Biochemist: How does a nanobody grip a strand surface where aromatic rings lie among charged side chains? That is the problem posed by the KTSC domain-containing protein from Kelleziovirus.

The target sequence is MQQAETTRFQRVDGTFGETVEYSTKTGNILAYVDYSKDGASASCTVFTPWKGTSRYYGPRPAAKAEGIVKRHLTTENYSTGEGE

The starting nanobody, numbered sequentially, is QVQLVESGGGLVQAGGSLRLSCAASGRTSGILHMGWFRQAQGKEREFVATIRWSDGRPYYTNSVKGRFTISRDDATNTVYLQMNSLKPEDTAIYYCAALVRYYDDDGYSYGYNLYWGQGTQVTVSS

This is the structural model for those sequences.
């Protein structure tokens, strides 16, 4: 199982929380998690780049959004980075 | 809302070089990554290289490292792929791709979309 990398961004305008980008070490983008400002909720987007498709999942409790991304990564034979 | 136009493909002998270009037009302000995928006959499309638009950092799949170089021109929203030491296994349709962020319909969430070019054929003969 290959290990996914994470990159965190802050929104410039400060109206939302951070975004976490999940990618391979070679830069293939696998998912985004977009947190609310207090971190309690999130939306996420998952990608299957070799099929050219993506799927968006609207706001929900953060743990559920994270679970969706984890399942997507597992299905594609990736693990999350340390400390998820 | 983003259009991608590739050029530079063609037929080349093994060991040769080609340079691909891809220019983005339309609503380009949200570009996060631009890069290249390829699809060989009978195979799934695979990642080749991308450049992170914020800082210009390049990324490569392992099979092309040392042979391919991705670069960009910020002023023209153009990405290039310099392909050296080409092998027959590099034969594929090469697609330009752009990952673009936008605010979702509610104005408070991010949306993301992948845009694709029409592809340019690269054929490497032995």
């Amino acid at each position: 199982m290959q290990q996914a990398e994470t990159t965190r961004f802050q929104r410039v305008d400060g109206t939302f929380g951070e975004t976490v980008e999940y990618s391979t070490k070679t830069g293939n983008i696998l998912a985004y998690v977009d947190y609310s400002k207090d971190g309690a909720s999130a939306s996420c987007t998952v990608f299957t780049p070799w099929k050219g498709t993506s799927r968006y999942y609207g706001p929900r409790p953060a743990a559920k959004a994270e679970g969706i991304v984890k399942r997507h990564l597992t299905t594609e034979n990736y693990s999350t980075g340390e400390g998820e | 809302q983003v259009q991608l136009v590739e050029s530079g493909g063609g037929l080349v002998q093994a060991g040769g070089s080609l340079r691909l270009s891809c220019a983005a037009s339309g609503r380009t302000s949200g570009i996060l990554h631009m890069g290249w995928f390829r699809q060989a006959q009978g195979k799934e499309r695979e990642f080749v290289a991308t450049i992170r638009w914020s800082d210009g950092r390049p990324y490569y799949t392992n099979s092309v490292k040392g042979r391919f170089t991705i670069s960009r021109d910020d002023a023209t929203n153009t990405v290039y792929l310099q392909m050296n030491s080409l092998k027959p296994e590099d034969t594929a349709i090469y697609y330009c791709a752009a990952l673009v962020r936008y605010y979702d319909d509610d104005g408070y969430s991010y949306g993301y979309n992948l845009y694709w070019g029409q592809g340019t054929q690269v054929t490497v003969s032995s």

Structural biologist: It has to cover the rings while giving nearby charges polar partners. Every structure and binding outcome here is computed, not measured.

Biochemist: Is the Leu114Asn variant, in CDR3, predicted to bind more strongly?

Structural biologist: No, more weakly, so the starting design remains the current lead. Leu114 has no steady target contact, and the variant cannot be placed reliably, so contacts don't explain the loss.

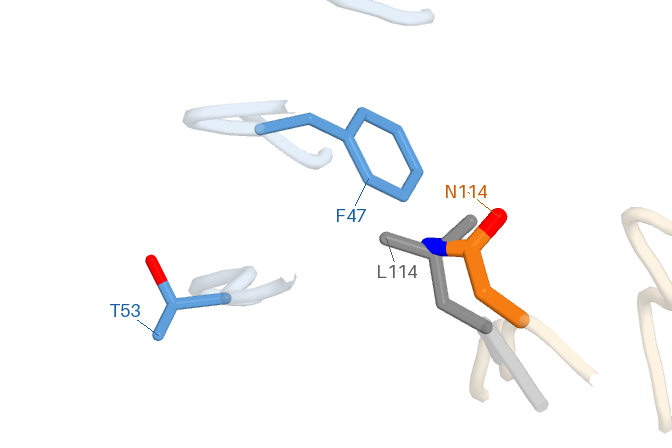
Binder Leu114Asn near target Phe47 and Thr53, with the old side chain gray, the new one orange and target residues blue. These views use one predicted model apiece and draw its polar contacts as dashes; only those that persist from model to model count as bonds in the text.

Biochemist: Thr50Ile in CDR2, with Arg101Tyr and Tyr103Phe in CDR3: good idea or bad?

Structural biologist: Bad; predicted binding drops sharply, with no dependable pose. In the lead, Thr50 touches target Gly27, while Arg101 and Tyr103 hydrogen-bond to target Thr19 and Asp13. Losing those polar groups may matter, but the replacements can't be separated.

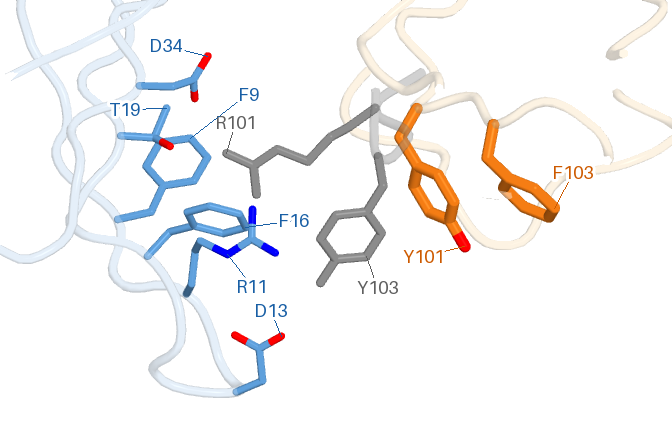
Arg101Tyr and Tyr103Phe laid onto the earlier pose, near target Asp13 and Thr19.

Biochemist: Claim: Tyr112Trp, in CDR3, binds better than the current lead. Agree?

Structural biologist: Disagree; it is predicted to bind far worse. Tyr112 lies against target Tyr32, Asp34, Thr45 and Phe47, hydrogen-bonding to the aspartate. Tryptophan yields no trustworthy pose, perhaps because its double ring is too bulky.

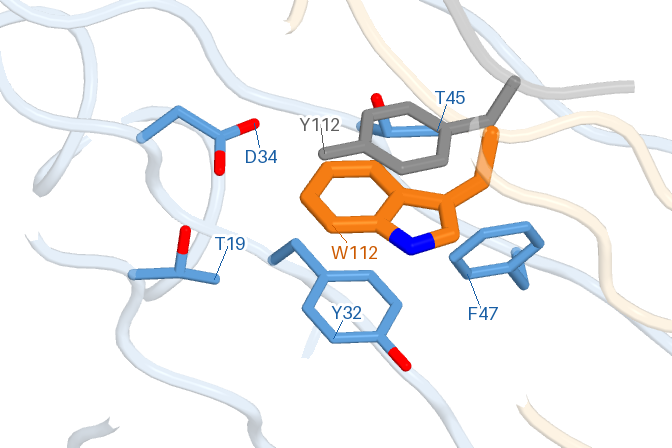
Tyr112Trp beside target Tyr32, Asp34 and Phe47.

Biochemist: Does Tyr112Ile do anything to binding?

Structural biologist: Yes, it greatly strengthens predicted binding and becomes the current lead. Isoleucine gives up the bond to target Asp34 but still contacts target Tyr32 and Phe47. Binder Arg52 gains a salt bridge to target Glu5, and binder Trp116 bonds to target Gly52's backbone. A compact hydrophobic side chain probably lets the whole nanobody seat better.

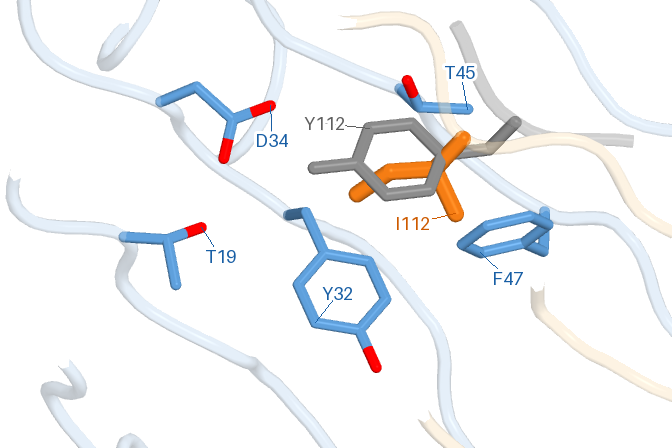
Tyr112Ile beside target Tyr32, Asp34 and Phe47.

Biochemist: Would Leu32His and His33Asp in CDR1, with Gly107Ala in CDR3, gain or lose affinity?

Structural biologist: Likely lose a great deal, and the pose is uncertain. Leu32 rests on target Tyr32, His33 bonds to target Glu21, and Gly107's backbone bonds to target Arg11. Aspartate could repel that glutamate, though any of the three might be responsible.

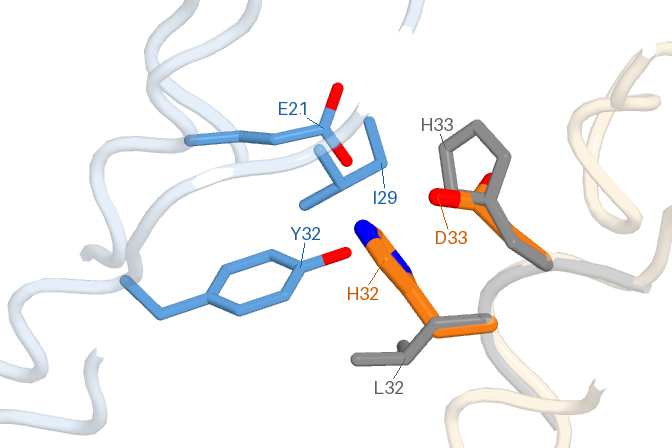
His33Asp and Leu32His laid onto the earlier pose, near target Glu21, Ile29 and Tyr32.

Biochemist: Do Trp53Val, Ile112Phe, Asn113Arg and Leu114Ala make a stronger binder?

Structural biologist: No, a much weaker one in the model, without a settled pose. Binder Trp53 and Asn113 have no steady contacts, but Ile112 and now Leu114 both meet target Phe47. Enlarging one and trimming the other may spoil that fit.

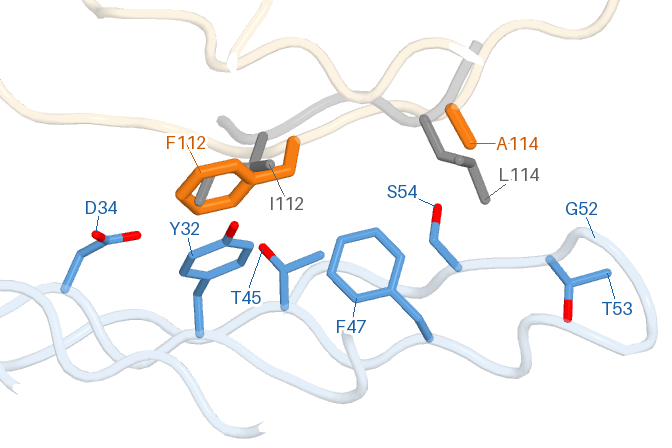
Ile112Phe and Leu114Ala around target Tyr32 and Phe47.

Biochemist: Are Leu32Ala, His33Arg, Ser54Arg and Leu114Ala a good idea?

Structural biologist: No, expected affinity falls steeply and the placement is unreliable. The alanines shorten leucines that cover target Tyr32 and Phe47, possibly outweighing any attraction between the new Arg33 and target Glu21. Binder Ser54 has no steady contact to lose.

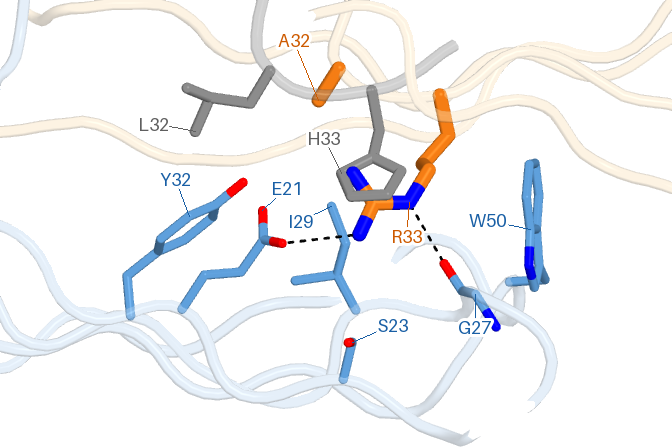
His33Arg and Leu32Ala near target Glu21, Ile29 and Tyr32.

Biochemist: Suppose I claim Gly111Tyr, in CDR3, beats the current lead.

Structural biologist: I disagree; it is predicted to be far worse. Glycine only grazes target Tyr56, and tyrosine packs against it. However, binder Arg52 trades its salt bridge with target Glu5 for a hydrogen bond to target Thr7. The rigid ring may shift the binder at a distant contact's expense.

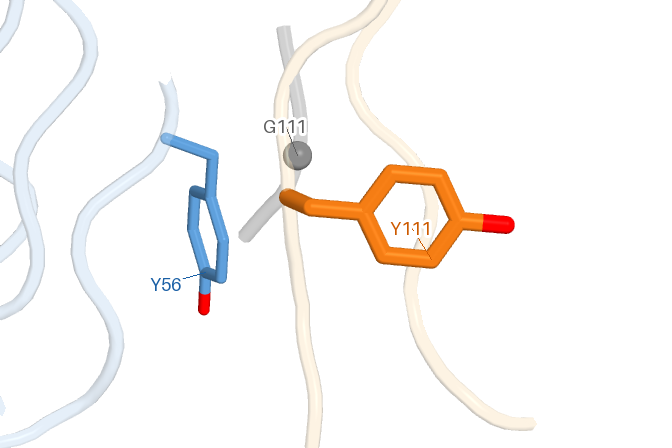
Gly111Tyr beside target Tyr56.

Biochemist: Do Leu32Pro, Tyr59Leu and Tyr110Phe affect binding?

Structural biologist: Yes, they weaken it greatly in the prediction, leaving no credible pose. In the lead, Leu32 contacts target Tyr32, Tyr59 covers target Thr26 and Gly27, and Tyr110 meets target Phe9 and Arg11. Proline might distort CDR1, but nothing isolates it.

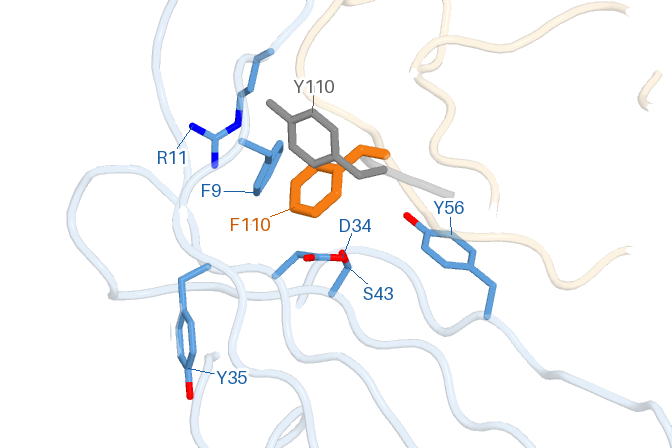
Tyr110Phe near target Phe9, Arg11 and Asp34.

Biochemist: How do you assess Leu32Gln, Thr50Ser and Arg52Gly?

Structural biologist: They likely lose much affinity, and the binder's position is unresolved. Thr50 only brushes target Gly27, but glycine removes Arg52's salt bridges to target Glu5 and Glu21, and glutamine puts a polar group by target Tyr32. Either could be costly.

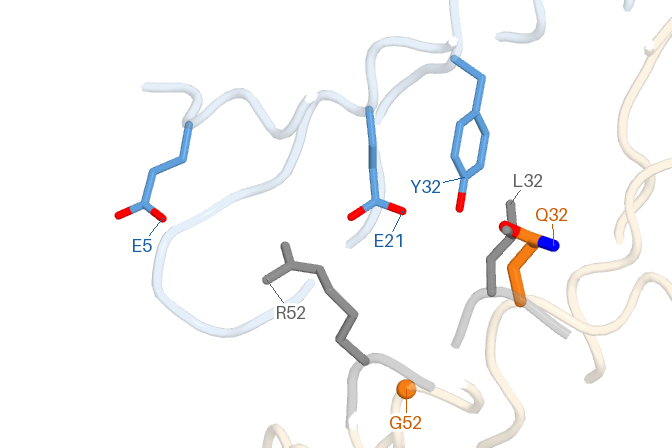
Arg52Gly and Leu32Gln near target Glu5, Glu21 and Tyr32.

Biochemist: Is the variant with Arg57Gly, Leu99Ser and Arg101Ser stronger?

Structural biologist: No, it is predicted to be weaker, in a different pose. The arginines' salt bridges to target Glu5 and Asp34 vanish. Leu99 covers target Ile29, Tyr32 and Phe47, whereas serine just skims target Tyr56. Together, these losses plausibly unseat the binder.

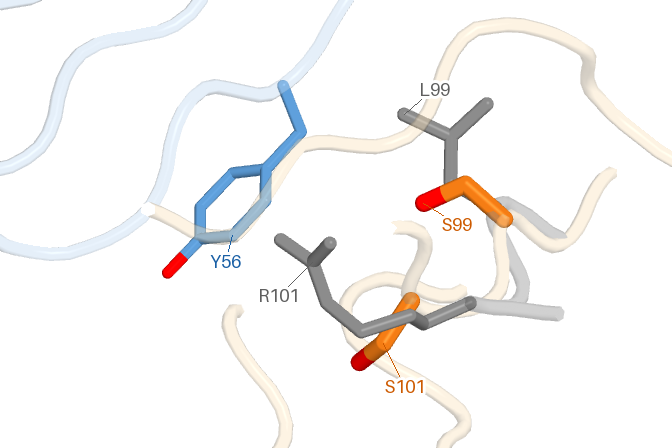
Leu99Ser and Arg101Ser near target Tyr56, with the old binder laid onto the new pose.

Biochemist: Thr50Lys, Tyr103Gln, Ile112Leu and Leu114Val: good or bad for binding?

Structural biologist: Bad; computed binding drops heavily, with no convincing pose. Lysine adds bulk near target Gly27, glutamine removes a ring from target Arg11 and Val12, and the other two reshape the contact with target Phe47. The cause can't be singled out.

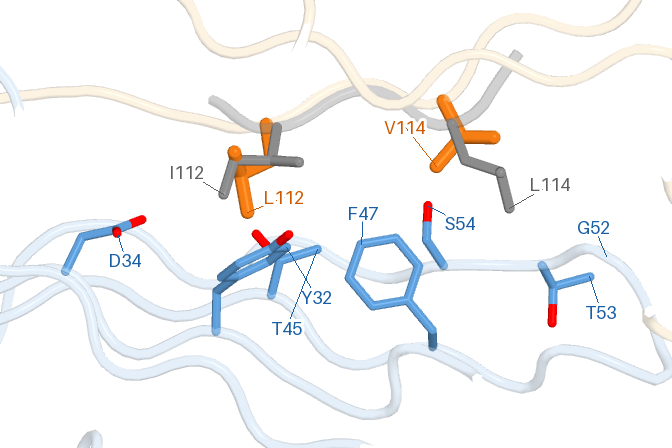
Ile112Leu and Leu114Val around target Tyr32 and Phe47.

Biochemist: Claim: Tyr59Asn, Leu99Tyr, Ser109Pro and Gly111Lys improve on the current lead.

Structural biologist: Agreed, predicted binding is better, and all four carry forward. Asn59 keeps target Thr26 and Gly27, Tyr99 keeps target Ile29 and Phe47, and Pro109 gains target Phe9 and Asp34. Lys111 lies along target Tyr56, where its flexibility may suit better than a ring. Binder His33 and Thr50 gain hydrogen bonds, although Arg52 loses target Glu21. The credit belongs to the set.

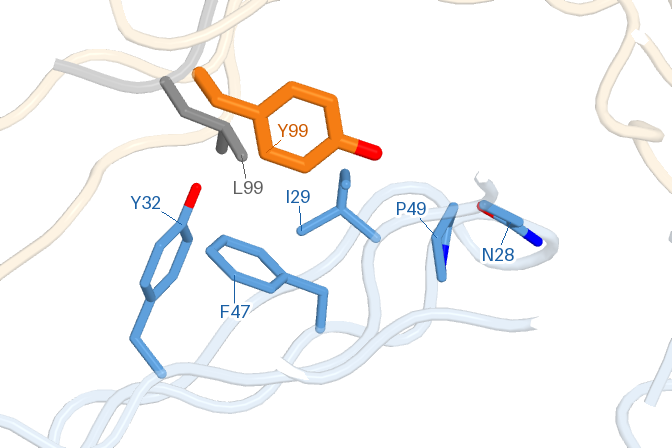
Leu99Tyr beside target Ile29, Tyr32 and Phe47.

Biochemist: Do Arg52Glu, Asn59Arg and Ile112Val change binding at all?

Structural biologist: Not really; they are predicted to be about neutral, so the lead stays. Glu52 loses the salt bridge to target Glu5, Arg59 adds a hydrogen bond to target Ser23, and Val112 still meets target Tyr32 and Phe47. Gains may offset losses.

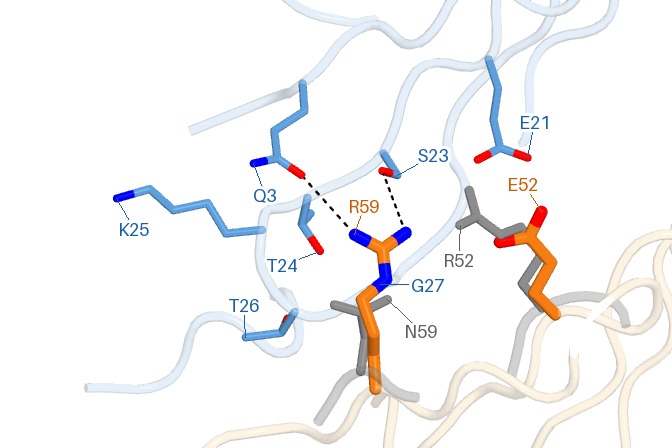
Asn59Arg and Arg52Glu near target Glu21, Ser23 and Thr26.

Biochemist: Should Asn59Lys, Tyr102Asp and Pro109Ser gain or lose affinity?

Structural biologist: Likely gain a great deal, making this the current lead. Lys59 keeps target Thr26 and Gly27 and reaches target Gln3 with a hydrogen bond. Neither Asp102 nor the restored Ser109 makes steady contact. Binder Arg45 and Tyr99 gain bonds to the backbones of target Trp50 and Ile29, while Arg101 loses its bridge to target Asp34. Better overall seating seems plausible, with no replacement isolated.

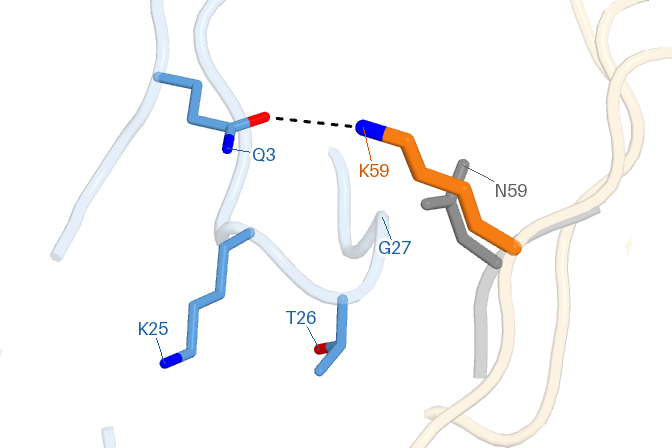
Asn59Lys near target Gln3, Thr26 and Gly27.

Biochemist: Do Thr50Ser, Tyr108Phe, Tyr110Phe and Leu114Thr give a stronger binder?

Structural biologist: No, a far weaker one by prediction. Position 108 loses its bonds to target Arg11 and Lys37, and position 110 its bond to target Asp34, suggesting the hydroxyls help anchor CDR3. But Thr114 also scarcely reaches target Phe47, and binder Arg57, Lys59 and Tyr99 lose polar contacts. Position 50 still just grazes target Gly27.

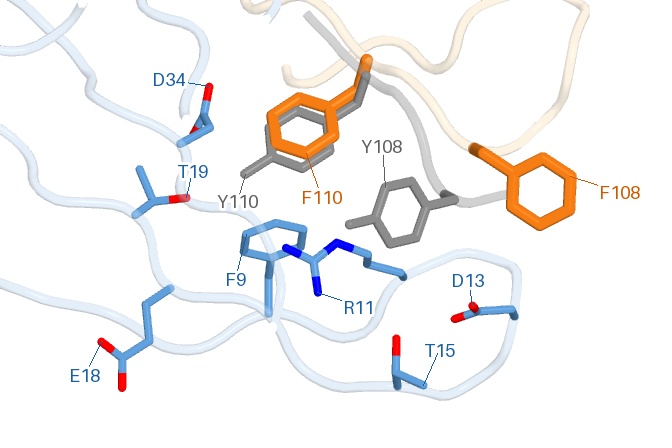
Tyr110Phe and Tyr108Phe near target Arg11, Asp13 and Asp34.

Biochemist: Which design comes out best?

Structural biologist: The one carrying Tyr59Lys, Leu99Tyr, Tyr102Asp, Gly111Lys and Tyr112Ile. It has a confidently modelled interface and is predicted to bind far better than the start.

Its sequence is QVQLVESGGGLVQAGGSLRLSCAASGRTSGILHMGWFRQAQGKEREFVATIRWSDGRPKYTNSVKGRFTISRDDATNTVYLQMNSLKPEDTAIYYCAAYVRDYDDDGYSYKINLYWGQGTQVTVSS

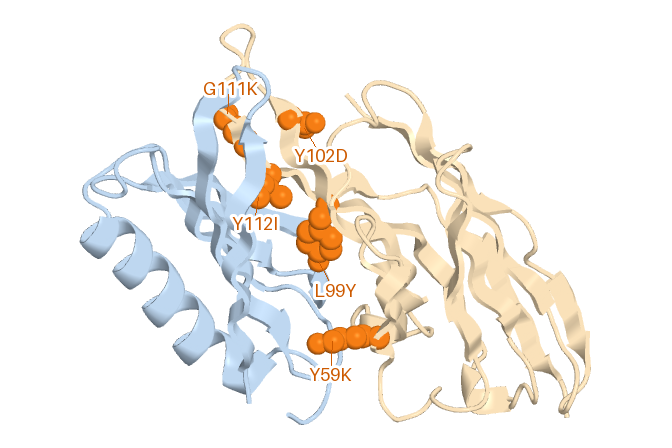
The final complex, target pale blue and binder pale orange, with side chains that differ from the start as orange spheres.

Biochemist: So what does this target want from a binder?

Structural biologist: The predictions favor hydrophobic cover for target Ile29, Tyr32 and Phe47, from binder Leu32, Tyr99, Leu114 and, most clearly, a compact branched residue at 112. Around that, they favor binder His33 at target Glu21, Arg52 and Arg57 at target Glu5, Lys59 near target Gln3, and tyrosines 108 and 110 bonding to target Lys37's backbone and Asp34. Binder framework residues Arg45 and Trp116 hold target Trp50 and Gly52.

They disfavor tryptophan at binder position 112, tyrosine at 111 and asparagine at 114. Shrinking the leucines or removing those hydroxyls also looks risky, though that evidence comes only from combined replacements.